The target is the bacterial ribosomal silencing factor RsfS: MAIKKLLDVVLTSLDNGKAADVDIFDVKKITSMSDYILIASGNSRRQVNALADKLIQNVKENKFETLGVEGKAEGEWVLVDLGDIIVHIMHPSSREYYQLEKLWRNSH

The starting nanobody, numbered sequentially rather than by an antibody scheme: QGQLVESGGGLVQPGGSLRLSCADAGDTYRFVPAAWYRQAPGKERELVARILVGGLISYADFVKGRFTISRDNAKSTLYLQMNSLKPEDTAMYYCARLSRLPDGSFEEYWGQGTRVTVSA

Here is the predicted structure of the unmutated complex.
Amino acid sequence: MAIKKLLDVVLTSLDNGKAADVDIFDVKKITSMSDYILIASGNSRRQVNALADKLIQNVKENKFETLGVEGKAEGEWVLVDLGDIIVHIMHPSSREYYQLEKLWRNSH
Amino acid sequence: QGQLVESGGGLVQPGGSLRLSCADAGDTYRFVPAAWYRQAPGKERELVARILVGGLISYADFVKGRFTISRDNAKSTLYLQMNSLKPEDTAMYYCARLSRLPDGSFEEYWGQGTRVTVSA
Repeated sequence: MAIKKLLDVVLTSLDNGKAADVDIFDVKKITSMSDYILIASGNSRRQVNALADKLIQNVKENKFETLGVEGKAEGEWVLVDLGDIIVHIMHPSSREYYQLEKLWRNSH
Repeated sequence: QGQLVESGGGLVQPGGSLRLSCADAGDTYRFVPAAWYRQAPGKERELVARILVGGLISYADFVKGRFTISRDNAKSTLYLQMNSLKPEDTAMYYCARLSRLPDGSFEEYWGQGTRVTVSA
């Protein structure tokens, strides 16, 4: 119940901030590091940072805790750690690089 | 398969310190979440500490400031500095990382583990 509420808060916040290409990954059966990983795009450093700031604000207003935030200074890749949900807000160029980095290891 | 190789375990007295290392031939720690887990005999694996892509860190409650996770991106190595060790920290310690598969899903890769024994 609480995790579904948090996920709804996160998704609504990203939608209201007009994040692009939002992907949701349920990792509960894969790892105990988190329950969900979300990846979203902002089209500029300013939008990426604004998405992160608003998300943090909305999470706090709904009585959830933000464990950490990284990458706001550059605004190309901001990570917001909510514990049960990890949110990546990325400029598209960083997002493309991230996906390319993972391709080689699974060709076996 | 990508190889995670843990080292640095051993036998230590209560109150002692150990530094665990985990080398990743894949050089991915900068780009994916990574963690240390432990498994005591007869128990399920439990999260000890994790470090996220941007360097954000969280610890299990039982750590209580005694352990520090870190990474060295130049050496593709994850570390766990363990201080003030207690007998209940006796376990097999594993490093793990999340990796994204070509289809966009996630998978957890694990090392073979390094043994930590804390005994009086």

All structures and effects on binding described here come from computational prediction, not laboratory measurement.

## Design 1: F31N

Binder Phe31, in CDR1, becomes a smaller, polar asparagine. It has no assignable contacts, because the starting design cannot be placed reliably on RsfS. For F31N, predicted binding is lower. The placement stays uncertain, so contacts cannot explain why, and Phe31 is kept.

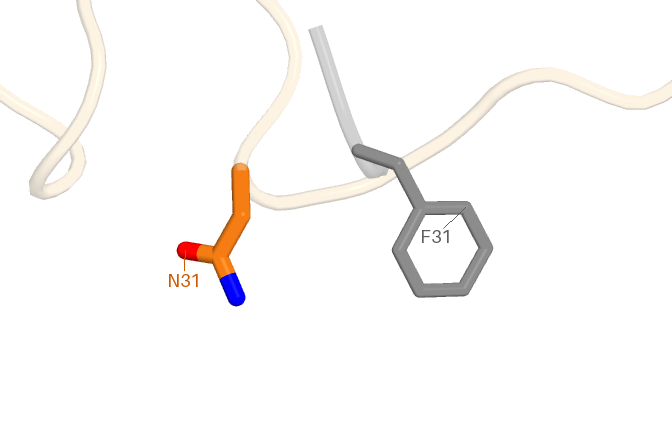
F31N with the old binder laid onto the new pose, the old side chain gray and the new orange; target residues, blue in close-ups, are too distant to draw. Here and below, any dashes link polar atoms that lie close in one sampled model; the text follows the consensus of the predictions, so the two can differ.

## Design 2: R100L

Leucine removes the charge of binder Arg100 in CDR3, whose partners are likewise unknown. In the presence of R100L, modelled binding appears diminished. Again there is no dependable pose to interpret, and the start remains the best design so far.

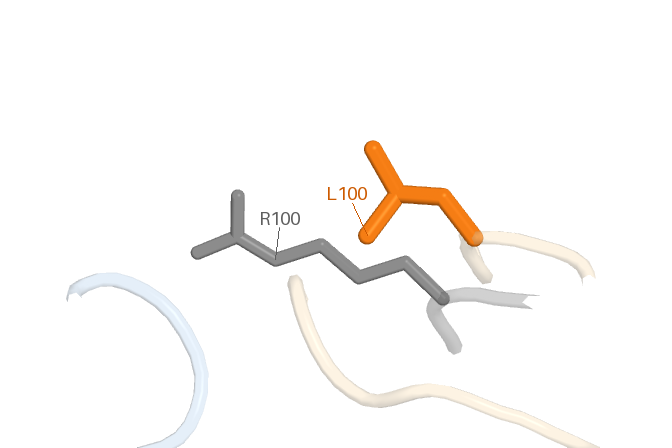
R100L with the old binder laid onto the new pose and no target residue near enough to draw.

## Design 3: A34M

Binder Ala34 in CDR1, also without assignable contacts, becomes methionine. With A34M on the binder, predicted affinity increases greatly, making this the best design so far.

The nanobody now takes a well-defined position, although its Met34 only grazes target Met33. So light a contact hardly explains the gain. The longer side chain may instead fill space within the nanobody and steady its binding loops.

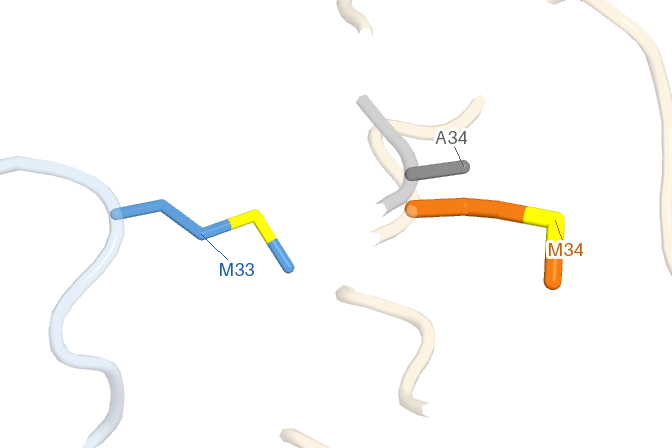
A34M beside target Met33.

## Design 4: P33A+G54L

Here P33A+G54L is examined. Binder Pro33 in CDR1 rests against target Met33, while binder Gly54 in CDR2 just reaches target Glu70. Predicted binding is enhanced, and both substitutions are carried forward.

Binder Ala33 still meets target Met33, and the new leucine lies across target strand residues Glu70, Trp77 and Leu79. In the binder framework, Tyr37 gains packing against target Met33 while Leu47 loses it against target Ser32. Covering the nonpolar tryptophan and leucine is a plausible benefit, but neither substitution is tested alone.

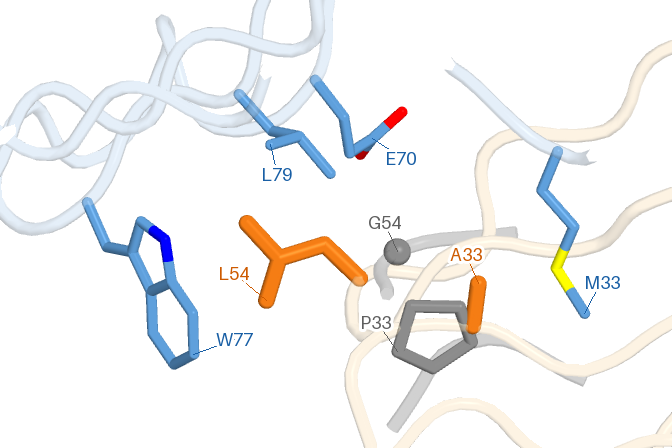
P33A+G54L with target Met33, Glu70, Trp77 and Leu79.

## Design 5: L52K+S58N

In the binder's CDR2, Leu52 sits against target Leu79, Asp81 and Ile86, and Ser58 brushes that same aspartate. The predicted effect of L52K+S58N is greatly reduced target engagement, and the pair is dropped.

The complex is no longer reliably modelled. Lysine might pair with the aspartate, but burying its charge beside two hydrophobic side chains probably costs more. S58N may also contribute.

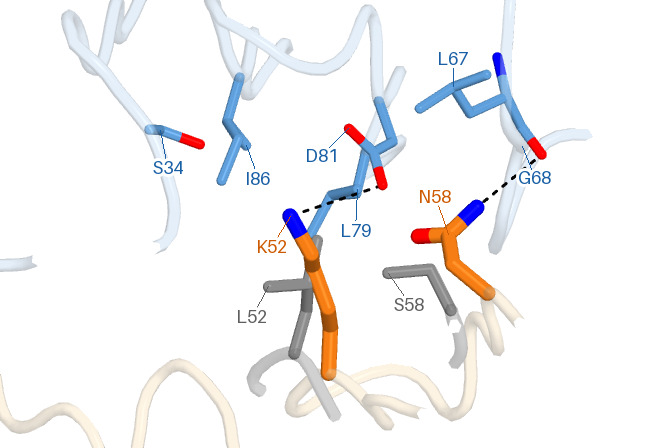
L52K+S58N near target Leu67, Leu79, Asp81 and Ile86.

## Design 6: E107K

This substitution reverses the charge of binder Glu107, a CDR3 residue in marginal contact with target Ile30. For E107K, predicted binding is about steady. Lysine makes the same faint contact, suggesting that charge matters little here. The best design so far is unchanged.

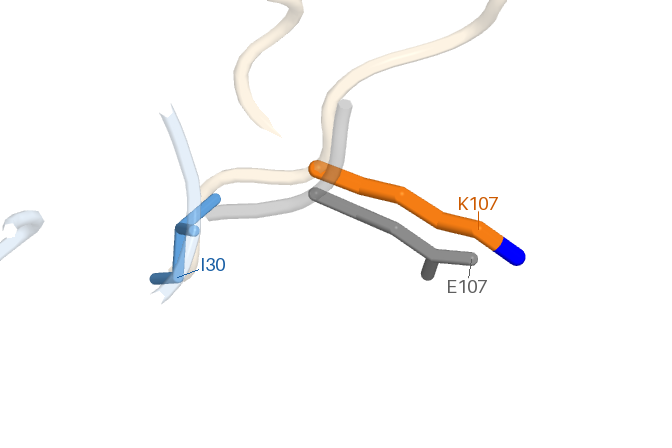
E107K beside target Ile30.

## Design 7: R30L+V53L

Binder Arg30 in CDR1 skims target Tyr98 and Glu101, and binder Val53 in CDR2 leans on target Trp77. In the presence of R30L+V53L, modelled binding appears diminished, so neither is kept.

Binder Leu30 packs against target Tyr98, Glu101, Lys102 and Arg105, and binder Leu53 stays on the tryptophan. The added contact does not explain the decline, which could come from either substitution. Touching more of the target need not improve a design.

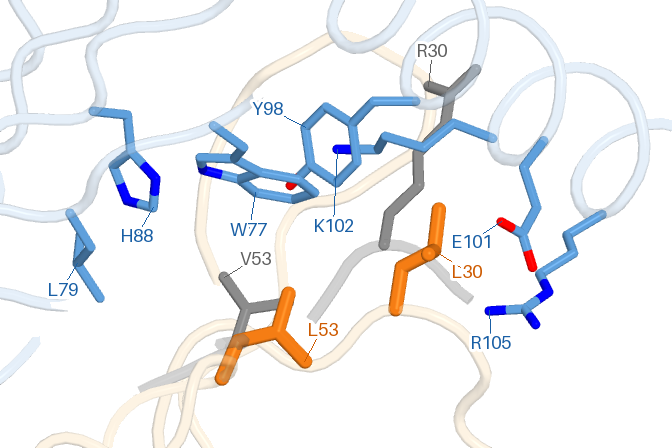
R30L+V53L with target Trp77, Tyr98, Glu101, Lys102 and Arg105.

## Design 8: R30G+I57T+E107K

Binder Arg30 lightly contacts target Tyr98 and Glu101, binder Ile57 in CDR2 has no consistent partner, and binder Glu107 grazes target Ile30. With R30G+I57T+E107K, predicted affinity increases relative to the best design so far, and all three are carried forward.

Binder Gly30 just reaches target Arg105, while the other two positions gain no contacts. Binder Thr28 now packs against target Asn106, and binder Tyr37 trades packing for a hydrogen bond with target Ser32. Glycine may let CDR1 settle against the target helix. E107K alone changes little, but the contributions of R30G and I57T cannot be separated.

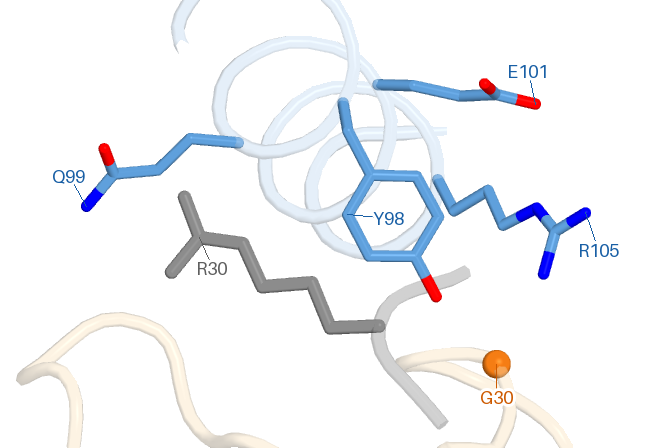
R30G with target Tyr98, Gln99, Glu101 and Arg105.

## Design 9: D27Y+R50A+R97I

Binder Arg50 in CDR2 forms a salt bridge with target Asp81, hydrogen-bonds to the backbone of target Met33 and Gly83, and packs against that methionine. Binder Asp27 (CDR1) and Arg97 (CDR3) only brush target Arg105 and Met33, respectively. Here all three are replaced, and predicted binding is greatly diminished.

The design has no trustworthy pose and is dropped. Alanine can make none of the arginine side chain's polar bonds, so R50A is the likeliest cause, though it is not isolated.

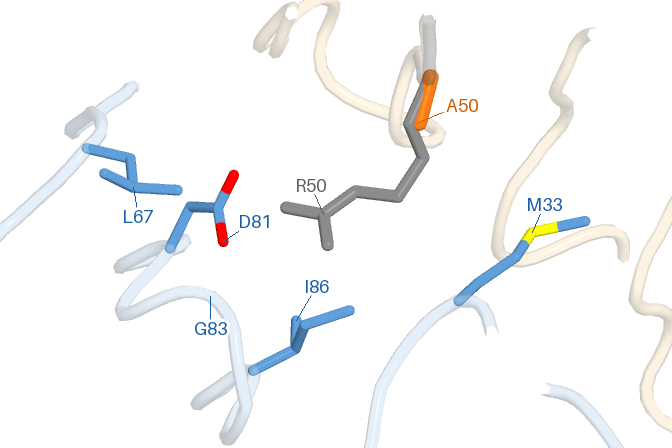
R50A laid onto the earlier design's pose, with target Met33, Asp81 and Gly83.

## Design 10: L54W+S58I+G104L

Binder Leu54 covers target Glu70, Trp77 and Leu79. Binder Ser58 skims target Leu67 and Asp81, and binder Gly104 in CDR3 skims target Phe25. The predicted effect of L54W+S58I+G104L is sharply reduced engagement, and none is kept.

No reliable placement remains. Each substitution adds bulk, so crowding is plausible, as is a change in CDR3 shape on losing glycine.

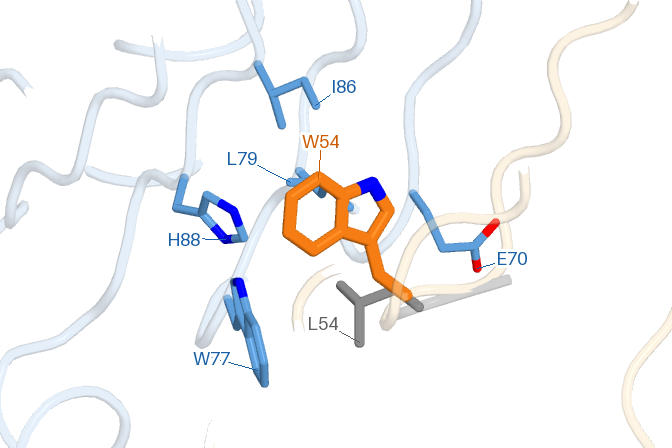
L54W laid onto the earlier design's pose, with target Glu70, Trp77 and Leu79.

## Design 11: R50G+L52Y+L54I

Three binder CDR2 residues change: Arg50, which bridges to target Asp81, and Leu52 and Leu54, which share target Leu79. For R50G+L52Y+L54I, predicted binding is far lower, and the design is set aside.

Binder Gly50 retains only a faint contact with target Met33. The tyrosine meets target Met33, Leu79 and Ile86, and the isoleucine keeps its predecessor's partners. The pose shifts, and binder Thr28 and Tyr37 lose their contacts. Removing the arginine's bonds may let the nanobody slide, though the larger tyrosine could also push it.

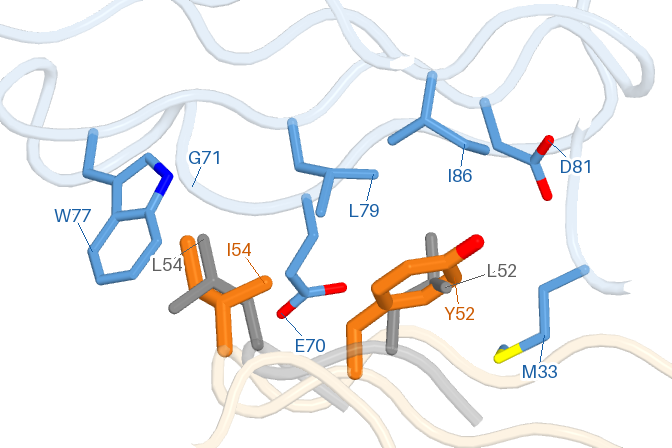
L52Y+L54I with target Met33, Glu70, Trp77, Leu79 and Ile86.

## Design 12: R50Y+L54Y+F106M

Tyrosines replace binder Arg50, paired with target Asp81, and binder Leu54, which lies on target Trp77. Methionine replaces binder Phe106 in CDR3, nestled among target Phe25, Val27, Ile30 and Ile37. In their presence, modelled binding appears greatly diminished, and none is retained.

The pose becomes uncertain. Tyrosine cannot supply the salt bridge, and methionine may fill the hydrophobic patch less well than a ring, but any of the three could contribute.

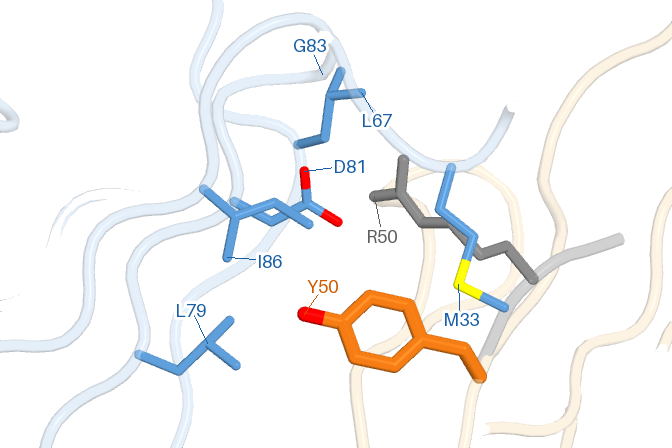
R50Y with target Met33, Asp81 and Gly83.

## Design 13: V32M

Binder Val32 in CDR1 lightly contacts target Ile37, His88 and Lys102. With V32M, predicted affinity roughly matches the best design so far, and valine stays.

Binder Met32 packs against target His88. Binder Tyr37 now packs against target Ser32 and moves its hydrogen bond to that residue's backbone. These rearrangements seem to offer no net advantage.

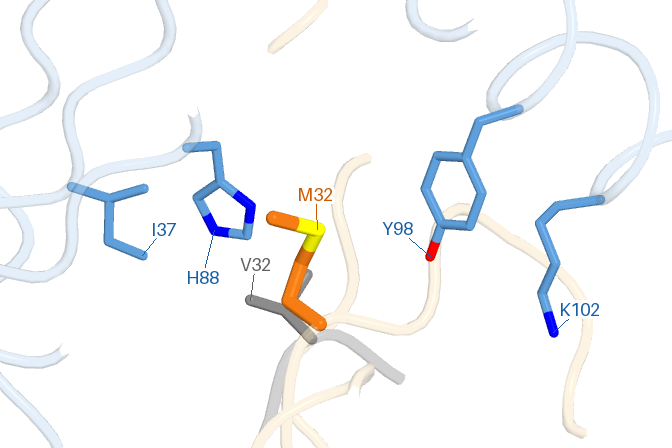
V32M with target Ile37, His88, Tyr98 and Lys102.

## Design 14: L98V+F106R

Here L98V+F106R is examined in CDR3. Binder Leu98 rests on target Thr31 and Met33, and binder Phe106 on target Phe25, Val27, Ile30 and Ile37. Predicted binding is severely diminished, so both are dropped.

The nanobody cannot be placed with confidence. Arginine brings a charge to a nonpolar patch, which is probably costly, and the shorter valine may also lose its reach to the target loop.

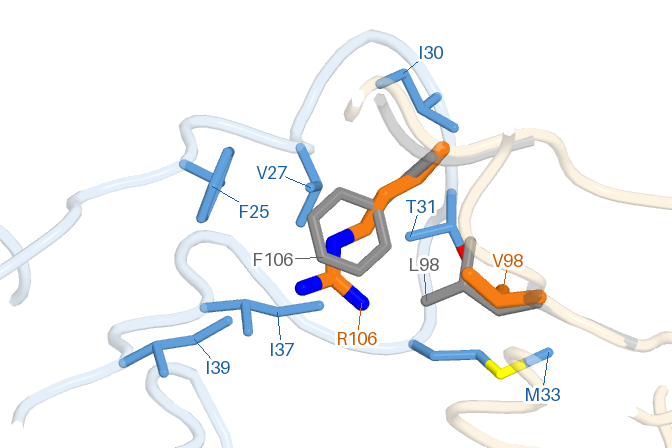
L98V+F106R laid onto the earlier design's pose, with target Phe25, Val27, Ile30, Thr31, Met33 and Ile37.

## Design 15: R50K

Lysine preserves the charge of binder Arg50, which engages target Met33, Asp81 and Gly83. The predicted effect of R50K is reduced engagement, so arginine stays.

Binder Lys50 keeps the salt bridge and the hydrogen bond to the target Met33 backbone, but loses the packing there and the bond to target Gly83. Binder Tyr37 also swaps its hydrogen bond to target Ser32 for packing. This single substitution suggests that charge is only part of the job: arginine's flat guanidinium group can donate hydrogen bonds over a wider span than lysine's amine.

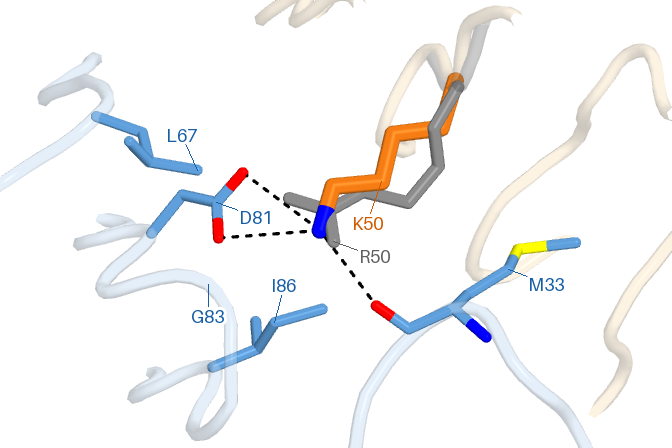
R50K with target Met33, Asp81 and Gly83.

## Design 16: R50H+R100L+P102D

Binder Arg50, the partner of target Asp81, changes along with binder Arg100 and Pro102 in CDR3, which lie against target Phe25 and Leu103, respectively. For R50H+R100L+P102D, predicted binding is far lower, and none is kept.

Binder His50 retains only packing against target Met33. The backbone of binder Leu100 hydrogen-bonds to target Lys102, and binder Asp102 bonds to target Asn106. Elsewhere on the binder, Ala33 and Tyr37 gain contacts while Thr28 and Leu98 lose some. The new bonds apparently cannot offset the lost arginine network and CDR3 packing.

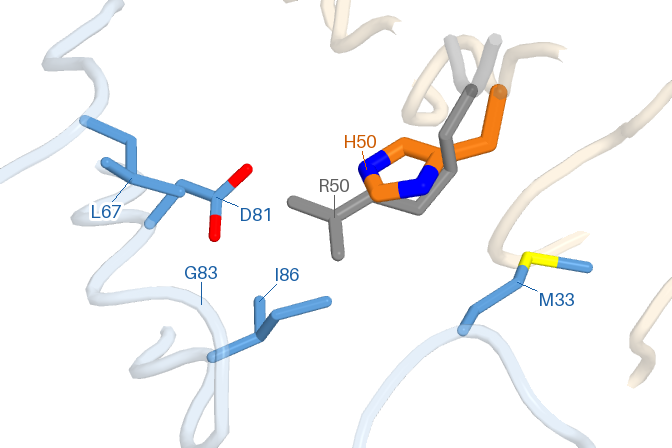
R50H with target Met33, Asp81 and Gly83.

## Design 17: L98M+E108W

In CDR3, binder Leu98 contacts target Thr31 and Met33, while binder Glu108 packs against that threonine and hydrogen-bonds to it. With L98M+E108W, predicted affinity decreases steeply, and the pair is dropped.

There is no dependable pose. Tryptophan cannot accept a hydrogen bond as glutamate does and may crowd the target loop, though L98M could share responsibility.

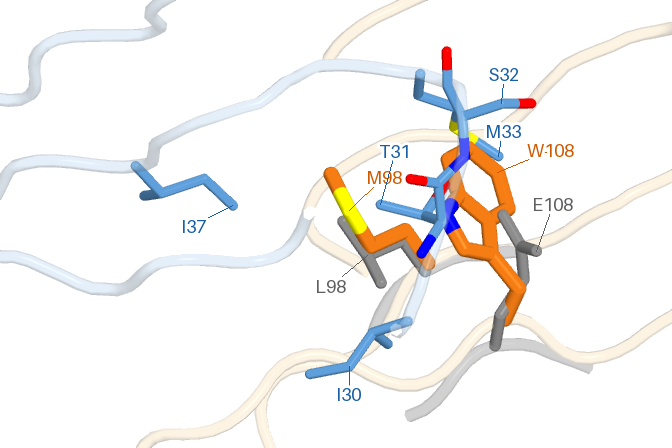
L98M+E108W laid onto the earlier design's pose, with target Ile30, Thr31, Ser32 and Met33.

## What RsfS wants from a binder

The best overall is design 8, which carries R30G+P33A+A34M+G54L+I57T+E107K and is predicted to bind far better than the start.

Its sequence: QGQLVESGGGLVQPGGSLRLSCADAGDTYGFVAMAWYRQAPGKERELVARILVLGLTSYADFVKGRFTISRDNAKSTLYLQMNSLKPEDTAMYYCARLSRLPDGSFKEYWGQGTRVTVSA

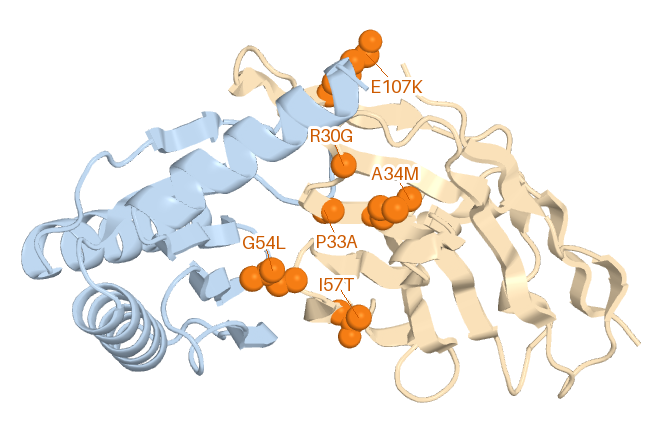
The final complex, with the target pale blue, the binder pale orange and side chains that differ from the start as orange spheres.

The predictions favor arginine at binder position 50, where it joins target Asp81 to the backbone of target Met33 and Gly83. Every design that replaces it fares worse, although only lysine is tested alone.

They also favor two hydrophobic contact areas. In CDR2, binder Leu52, Val53, Leu54 and Leu56 cover the target strands around Trp77, Leu79 and Ile86 with medium-sized aliphatic side chains. In CDR3, the ring of binder Phe106 meets target Phe25, Val27, Ile30 and Ile37. The target loop from Thr31 to Met33 is held by packing from binder Ala35 and Leu98 and by hydrogen bonds from binder Tyr37 and Glu108. Binder Thr28, Tyr29 and Pro102 add packing against the target's helical residues, and binder Arg100 against target Phe25.

Methionine is strongly preferred to alanine at binder position 34 despite scant target contact, whereas positions 32 and 107 tolerate the substitutions tried. Judging mostly from combined substitutions, the predictions disfavor charge at binder positions 52 and 106, large aromatics at 52, 54 and 108, and new contacts gained at the expense of the Arg50 network.